The target is UPF0342 protein Acear_1155 from Halanaerobiales.

Target sequence: MSIMDKAEELGDEILESSEYNELKDAEEAVESDETAKSLLDEFQAAQKRLQMAQANGQEVTQEQQQEIQSIQAKMQENEKIKEFMEAQQNFNKIMQTVNQVITSALQGEEAAAEDECPSGCSC

Starting minibinder sequence: MSEERRREFAAELAMQAILDIRSAAHEIFKASAEASEPEEARRLQQEFEGVLDQLVDAFEEVLPEYAERGKRRLMVSQVQFNVELEKIIEAKQ

Predicted starting complex, target first:
Amino acid sequence: MSIMDKAEELGDEILESSEYNELKDAEEAVESDETAKSLLDEFQAAQKRLQMAQANGQEVTQEQQQEIQSIQAKMQENEKIKEFMEAQQNFNKIMQTVNQVITSALQGEEAAAEDECPSGCSC
Amino acid sequence: MSEERRREFAAELAMQAILDIRSAAHEIFKASAEASEPEEARRLQQEFEGVLDQLVDAFEEVLPEYAERGKRRLMVSQVQFNVELEKIIEAKQ
């Protein structure tokens, strides 16, 4: 079985996982909720104003920071946004675990002596 | 895996790569806050969020549904990082 076959099997399992499907459901729930959607739109608008000001060399004002912090507080209290945050954390843990397994295998392989190690190498 | 599922998985891999880069950068921002440089830490995080937003925007012309979903995921995870950073700043008083 090739690496590509294994990668496709892994991709299928990830997309079929309860974590991924719960994330998609949470995304949809936020999009369908007027209050949650409005908070996200408000946050995005405030962020874009801040980014535009910084791109023009302007300093971030205390009022802009307070505006963003106020919107963030409302987002943390919104049930749909909270569920979305949790679902994203759960899915992120799955993806991090997959990455850690792969990285550990590569580090073990990289720790092995290589055929082309220079003869002058003291390792 | 169907073509549709390949596209979906590729989009998820791209999103995860973006989130991993943010996580790594956030460790730097936390270090700045721990050194009692709260304005620098906030500035760096805000500037970096702008760079990530532009990266997701670059996908909009090719994968518009990915860009829309990616921005929402960036926004909610940004809140989590912002709150964590402010807690560190507050603890350093």
């Amino acid at each position: 079985m090739s690496i590509m076959d294994k990668a496709e099997e892994l991709g299928d399992e990830i997309l079929e996982s309860s974590e991924y499907n719960e994330l998609k459901d949470a995304e949809e729930a936020v999009e369908s909720d007027e209050t949650a959607k409005s908070l996200l739109d408000e946050f995005q608008a405030a962020q874009k104003r801040l980014q535009m000001a910084q791109a023009n060399g302007q300093e971030v004002t205390q009022e802009q920071q307070q505006e963003i912090q106020s919107i963030q507080a409302k987002m943390q209290e919104n049930e749909k946004i909270k569920e979305f945050m949790e679902a994203q954390q759960n899915f992120n843990k799955i993806m991090q675990t997959v990455n850690q397994v792969i990285t550990s295998a590569l580090q073990g392989e990289e720790a092995a002596a290589e055929d082309e190690c220079p003869s002058g190498c003291s390792c | 895996m169907s073509e549709e599922r390949r596209r979906e998985f590729a989009a998820e891999l791209a999103m995860q790569a973006i989130l991993d880069i943010r996580s790594a950068a956030h460790e730097i921002f936390k270090a700045s806050a721990e050194a009692s440089e709260p304005e620098e830490a906030r500035r760096l995080q805000q500037e970096f969020e702008g760079v990530l937003d532009q990266l997701v925007d670059a996908f909009e012309e090719v994968l518009p549904e990915y860009a829309e979903r990616g921005k929402r995921r960036l926004m909610v995870s940004q809140v989590q990082f912002n709150v964590e950073l402010e807690k560190i700043i507050e603890a350093k008083q």

All structures and binding outcomes described here are computed predictions, not measurements.

The first candidate, M1Y+R73H, renders the binder less sticky toward the target in the prediction. Binder M1 rests against target E8, G11 and D12, whereas tyrosine finds no lasting partner. In the binder's third helix, H73 still reaches target F84 and Q88, but makes a hydrogen bond to target E27 where arginine makes a salt bridge. Either loss could be responsible. The starting design remains the template, the best design so far, on which each new candidate is built.

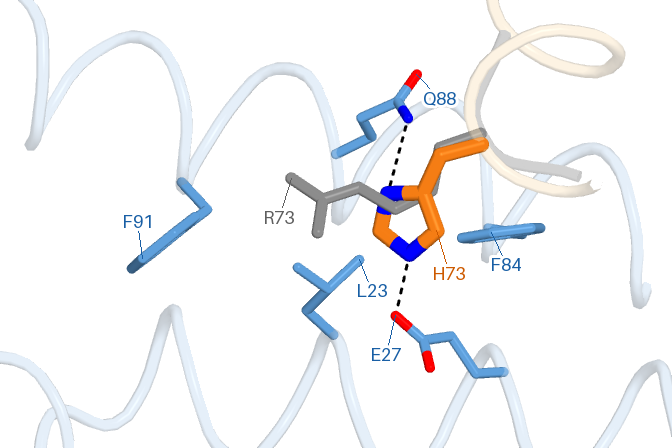
R73H beside target L23, E27, F84 and Q88, with the old side chain gray, the new one orange and target residues blue. Only one of the repeated predictions is pictured each time, with dashes for its possible hydrogen bonds; the text counts only contacts that most of the models share.

Consider E12D, which is expected to worsen binding. This residue in the binder's first helix keeps its charge, along with its packing and hydrogen bond to target Y20. Its neighbors fare less well: binder E8 loses contact with target L15 and its own hydrogen bond to Y20, and binder R5 loses a salt bridge to target D12. A shorter side chain holds the charge nearer the backbone, which may unsettle this partly nonpolar patch.

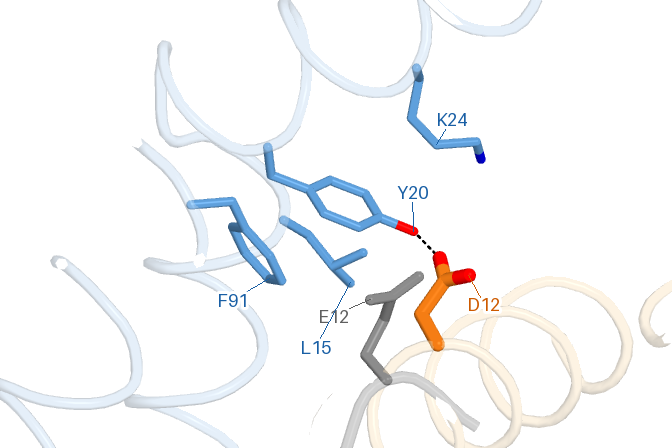
E12D among target L15, Y20, K24 and F91.

As a variant of the template, Q54E+Q80L is predicted to be about equally effective. Binder position 54, in the second helix, makes no consistent contact in either form. In the third helix, L80 still touches target Q89 but gives up target M85. The added hydrophobic surface seems to find nothing new to cover, and neither edit is kept.

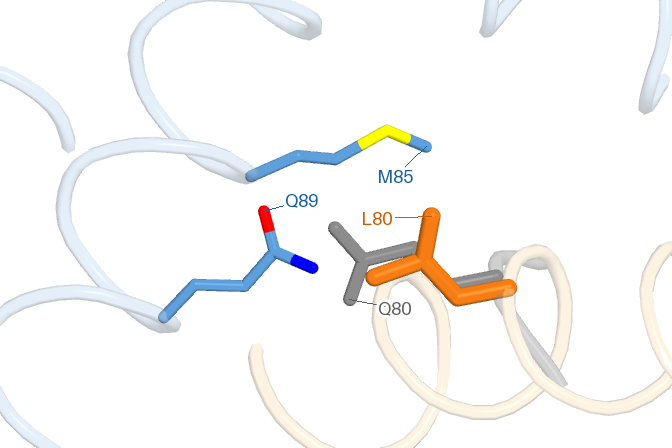
Q80L next to target M85 and Q89.

The M75Y candidate probably binds about as strongly as the template, according to the model. Methionine at this third-helix position lies across target L40, F43 and Q44. Tyrosine keeps the latter two, and binder V76 takes over L40. Elsewhere, binder D53 gains a salt bridge to target K48 while binder R73 loses its hydrogen bonding to target Q88. The gains and losses may cancel, and M75 stays.

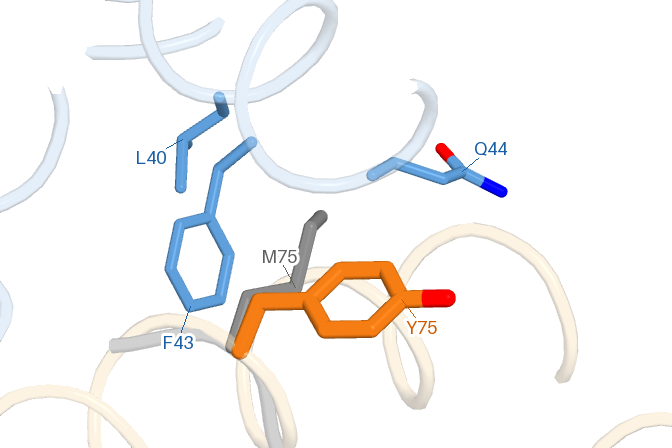
M75Y against target L40, F43 and Q44.

For V83N, the computed result is that it binds the target about the same. Both valine and asparagine only graze target Q76 from the binder's third helix. With so little of the side chain involved, its polarity plausibly matters little. The template is unchanged.

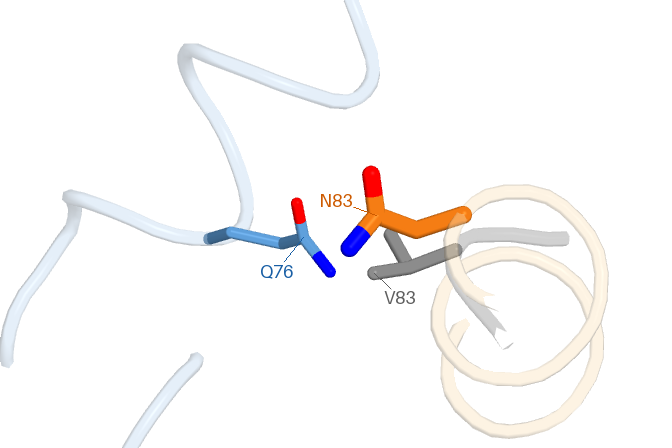
V83N near target Q76.

With R5K in place, the binder's grip is expected to stay much as it is. Lysine in the first helix preserves the salt bridges to target D12 and E16 and the packing against target L15. It gives up arginine's hydrogen bond to the D12 backbone and its packing against E16, which therefore look dispensable. The template retains R5.

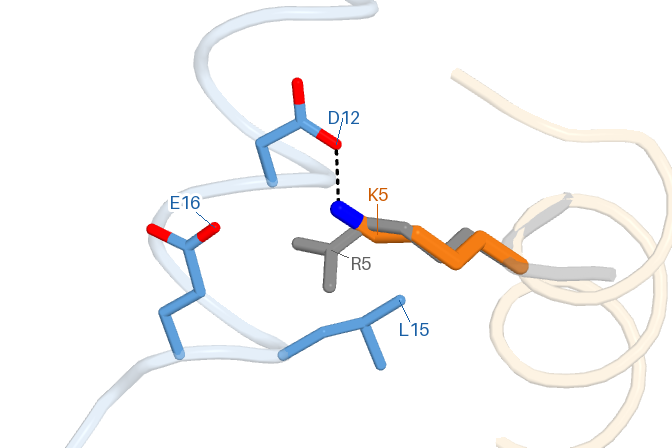
R5K with target D12, L15 and E16.

In the next prediction, E12V makes the binder stickier toward the target. Valine cannot form glutamate's hydrogen bond to target Y20, but it still lies against that ring and also meets target F91. Binder Q16 now touches F91 too, while binder R72 and R73 pick up target L40 and L23, respectively. Taken with E12D, this suggests that the aromatic patch prefers a nonpolar partner to a carboxylate, which is costly to strip of water. E12V joins the template.

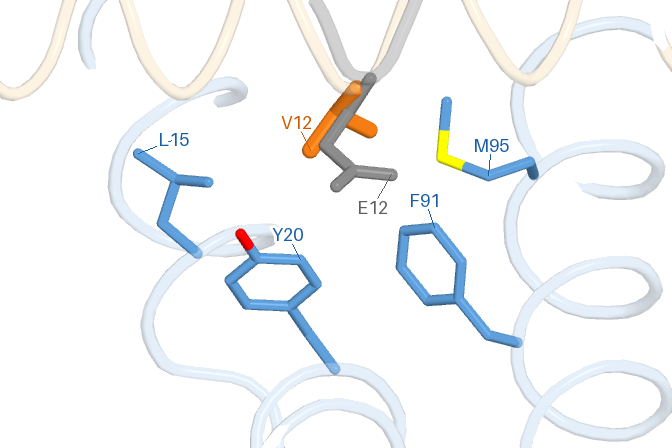
E12V among target L15, Y20, F91 and M95.

Now take R73P, which is predicted to worsen binding greatly. In the current template, binder R73 lies along target L23, F84 and Q88 and hydrogen bonds to Q88 and N92, with a backbone hydrogen bond to Q88 as well. Proline keeps only F84. Hydrogen bonds from binder R69 to target Y20 and from binder E86 to target Q69 also disappear. Proline lacks the amide hydrogen that a helix relies on, so local strain may add to the lost contacts. The edit is dropped.

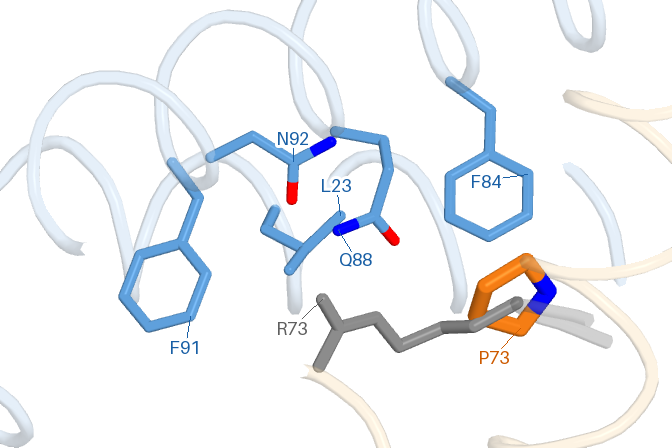
R73P facing target L23, F84, Q88 and N92.

Compared with the template, R72N is modelled as a weaker binder. Asparagine in the third helix still meets target L40 and F84, but the salt bridges to target E27 and E31 become hydrogen bonds. Binder E68 also ends up near the like charge of target E31, and binder R69 loses its hydrogen bond to target Y20. The cost could lie in these surrounding changes as much as at position 72 itself. R72 stays.

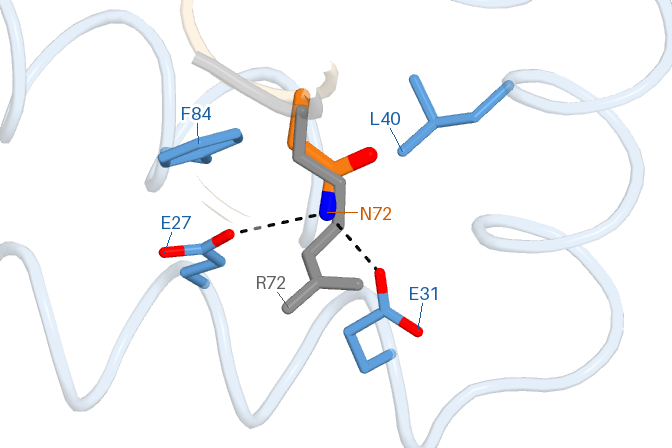
R72N beside target E27, E31, L40 and F84.

The S36G+L63F candidate probably binds more strongly, by the prediction. Both positions lie in binder loops, and neither has a stable contact with the target before or after. At the interface, binder R69 gains packing against target K24 and loses its salt bridge to target E27, which does not explain the improvement. Glycine might ease a turn, or phenylalanine might steady the binder's fold, but their effects cannot be separated here. Both edits enter the template.

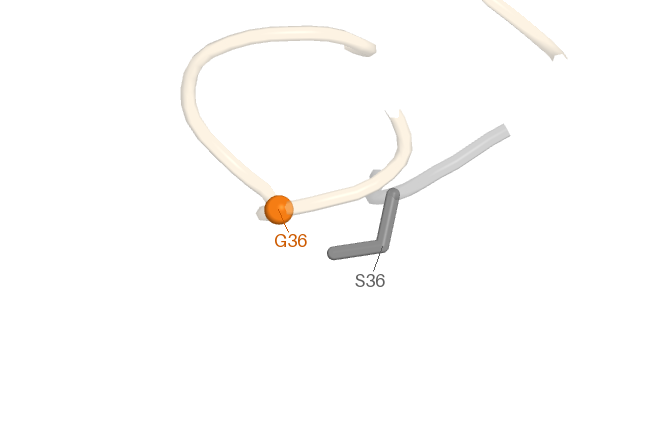
S36G, with no target residue close enough to be drawn.

With K71Y+R73N, the computed verdict is that it binds the target far worse. The binder shifts on the target, and these third-helix positions change partners. Binder K71 only brushes target Q44, but Y71 settles against target L23, E27 and F84, much of the surface that binder R73 covers in the template. N73 moves to target L40, leaving the hydrogen bonds to target Q88 and N92 behind. Losing arginine fits the earlier setbacks at position 73, although tyrosine may also drive the shift. Neither edit is kept.

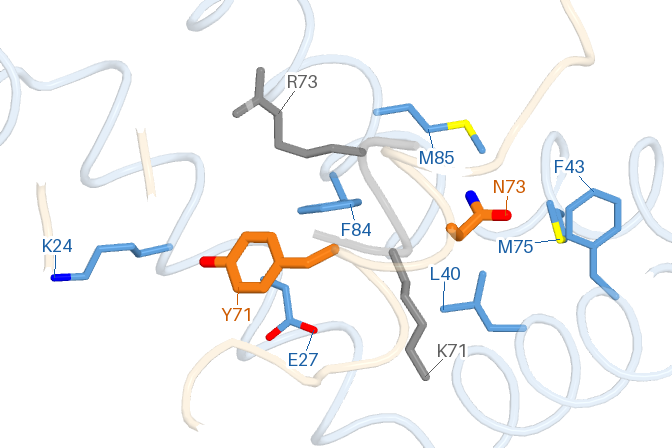
K71Y+R73N, with the old binder laid onto the new pose, near target E27, L40, F43 and F84.

With R72L present, the binder's predicted hold remains about the same. Leucine forfeits the salt bridges to target E27 and E31, yet still lies against target E27, L40 and F84 and adds V30. Binder R69 meanwhile forms a salt bridge to E27. Nonpolar packing and a neighbor's charge appear able to stand in for arginine here, but the template does not change.

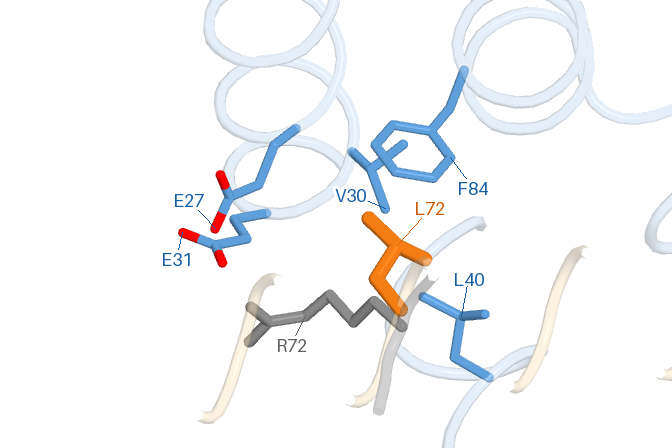
R72L among target E27, V30, E31, L40 and F84.

R5D leaves the binder no more or less sticky, as far as the model can tell. Reversing the charge removes the salt bridges to target D12 and E16 and puts an acid close to D12, while contact with target L15 survives. Binder R42 gains a hydrogen bond to target Q65. Together with R5K, this suggests that charge at position 5 contributes little, perhaps because water screens it. The edit is not carried forward.

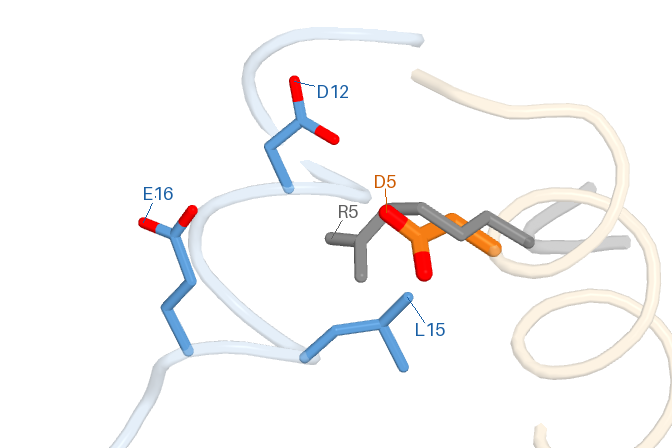
R5D with target D12, L15 and E16.

Consider L74S, which is expected to improve binding. Position 74 sits in the binder's third helix between the interface residues R73 and M75, but neither leucine nor serine engages the target consistently. The contacts offer no explanation. An indirect effect on how the helix sits within the binder is possible. L74S becomes part of the template.

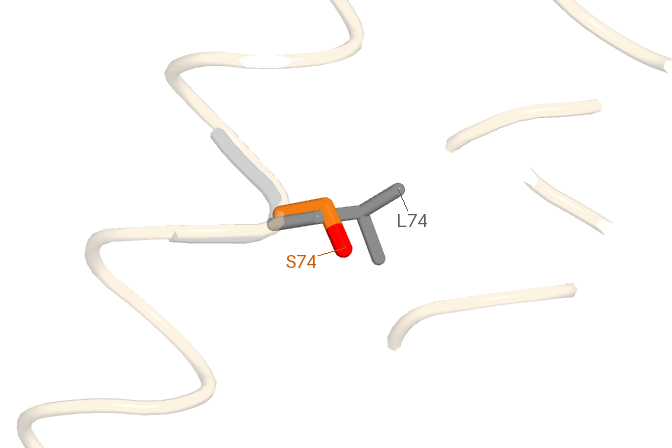
L74S, with no target residue near enough to be shown.

As a variant of this newer template, R72N is predicted to be about as effective a binder. Asparagine again gives up the salt bridges and keeps target L40 and F84, this time hydrogen bonding to target E31. The changes at binder E68 and R69 that accompany the earlier R72N do not recur, which may be why the outcome differs. An edit's effect can depend on the sequence around it. The template keeps arginine.

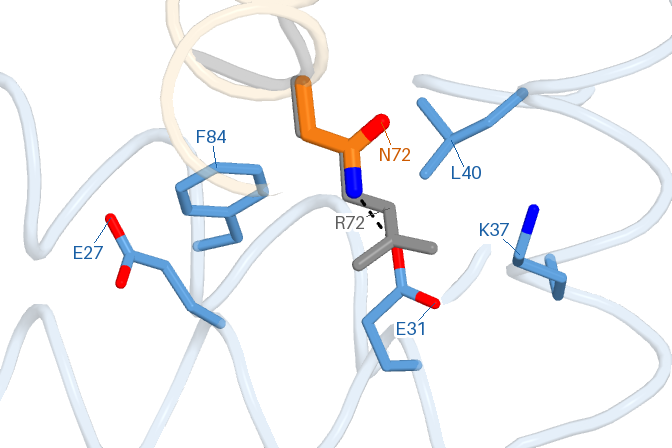
R72N near target E27, E31, K37, L40 and F84.

The R72M+Q78L candidate probably binds about as strongly, as computed. Methionine behaves much like leucine at binder position 72, covering target E27, V30, L40 and F84 without salt bridges. Farther along the third helix, L78 keeps target F43 and adds Q47. Binder R69 regains its hydrogen bond to target Y20, but binder E86 lets go of target Q69. The exchanges appear to balance, and neither edit is adopted.

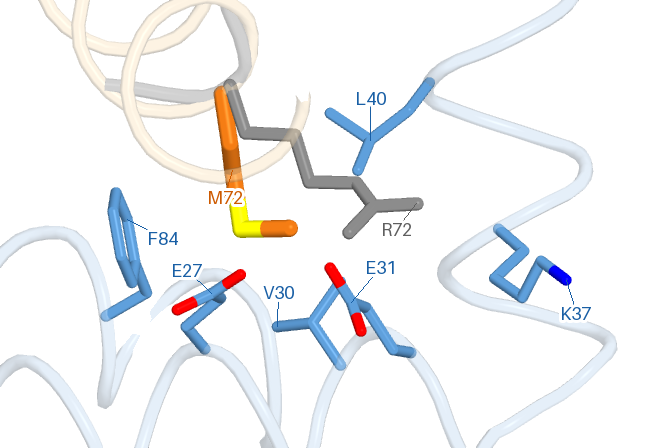
R72M among target E27, V30, E31, L40 and F84.

The best design overall carries E12V+S36G+L63F+L74S. It ranks far above the start, and its interface is predicted with confidence.

Final sequence: MSEERRREFAAVLAMQAILDIRSAAHEIFKASAEAGEPEEARRLQQEFEGVLDQLVDAFEEVFPEYAERGKRRSMVSQVQFNVELEKIIEAKQ

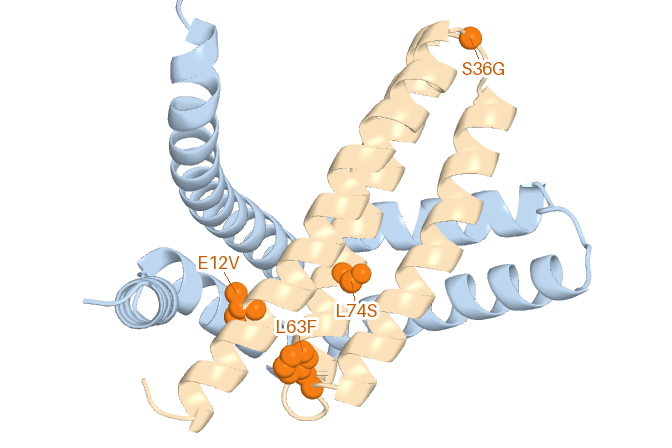
The whole final complex, with the target pale blue, the binder pale orange and the side chains that differ from the start as orange spheres.

The predictions favor a binder that meets this target mainly through its first and third helices. On the first, they favor a compact nonpolar side chain, valine, at position 12 against target Y20 and F91, over either acid. Around it, binder F9 covers target G11, I14 and L15, binder E8 pairs with target Y20 and K24, and binder Q16 hydrogen bonds to target N92, although no candidate tests these three positions.

On the third helix, the predictions favor arginine at 73, whose long side chain can lie along target L23 and F84 and still hydrogen bond to Q88. Every candidate that replaces it ranks lower, though only proline is tested alone. Binder M75, V76 and V79 cover the nonpolar surface formed by target L40, F43, F84 and M85, with tyrosine tolerated at 75. Binder position 72 accepts arginine, leucine or methionine, while asparagine depends on the template, and positions 5, 78, 80 and 83 tolerate the replacements tried.

Away from the interface, the predictions favor binder S74 and the pairing of G36 with F63, for reasons the contacts do not reveal. They argue against an acid at position 12, and most strongly against proline at 73 or the K71Y+R73N combination that shifts the binder on the target.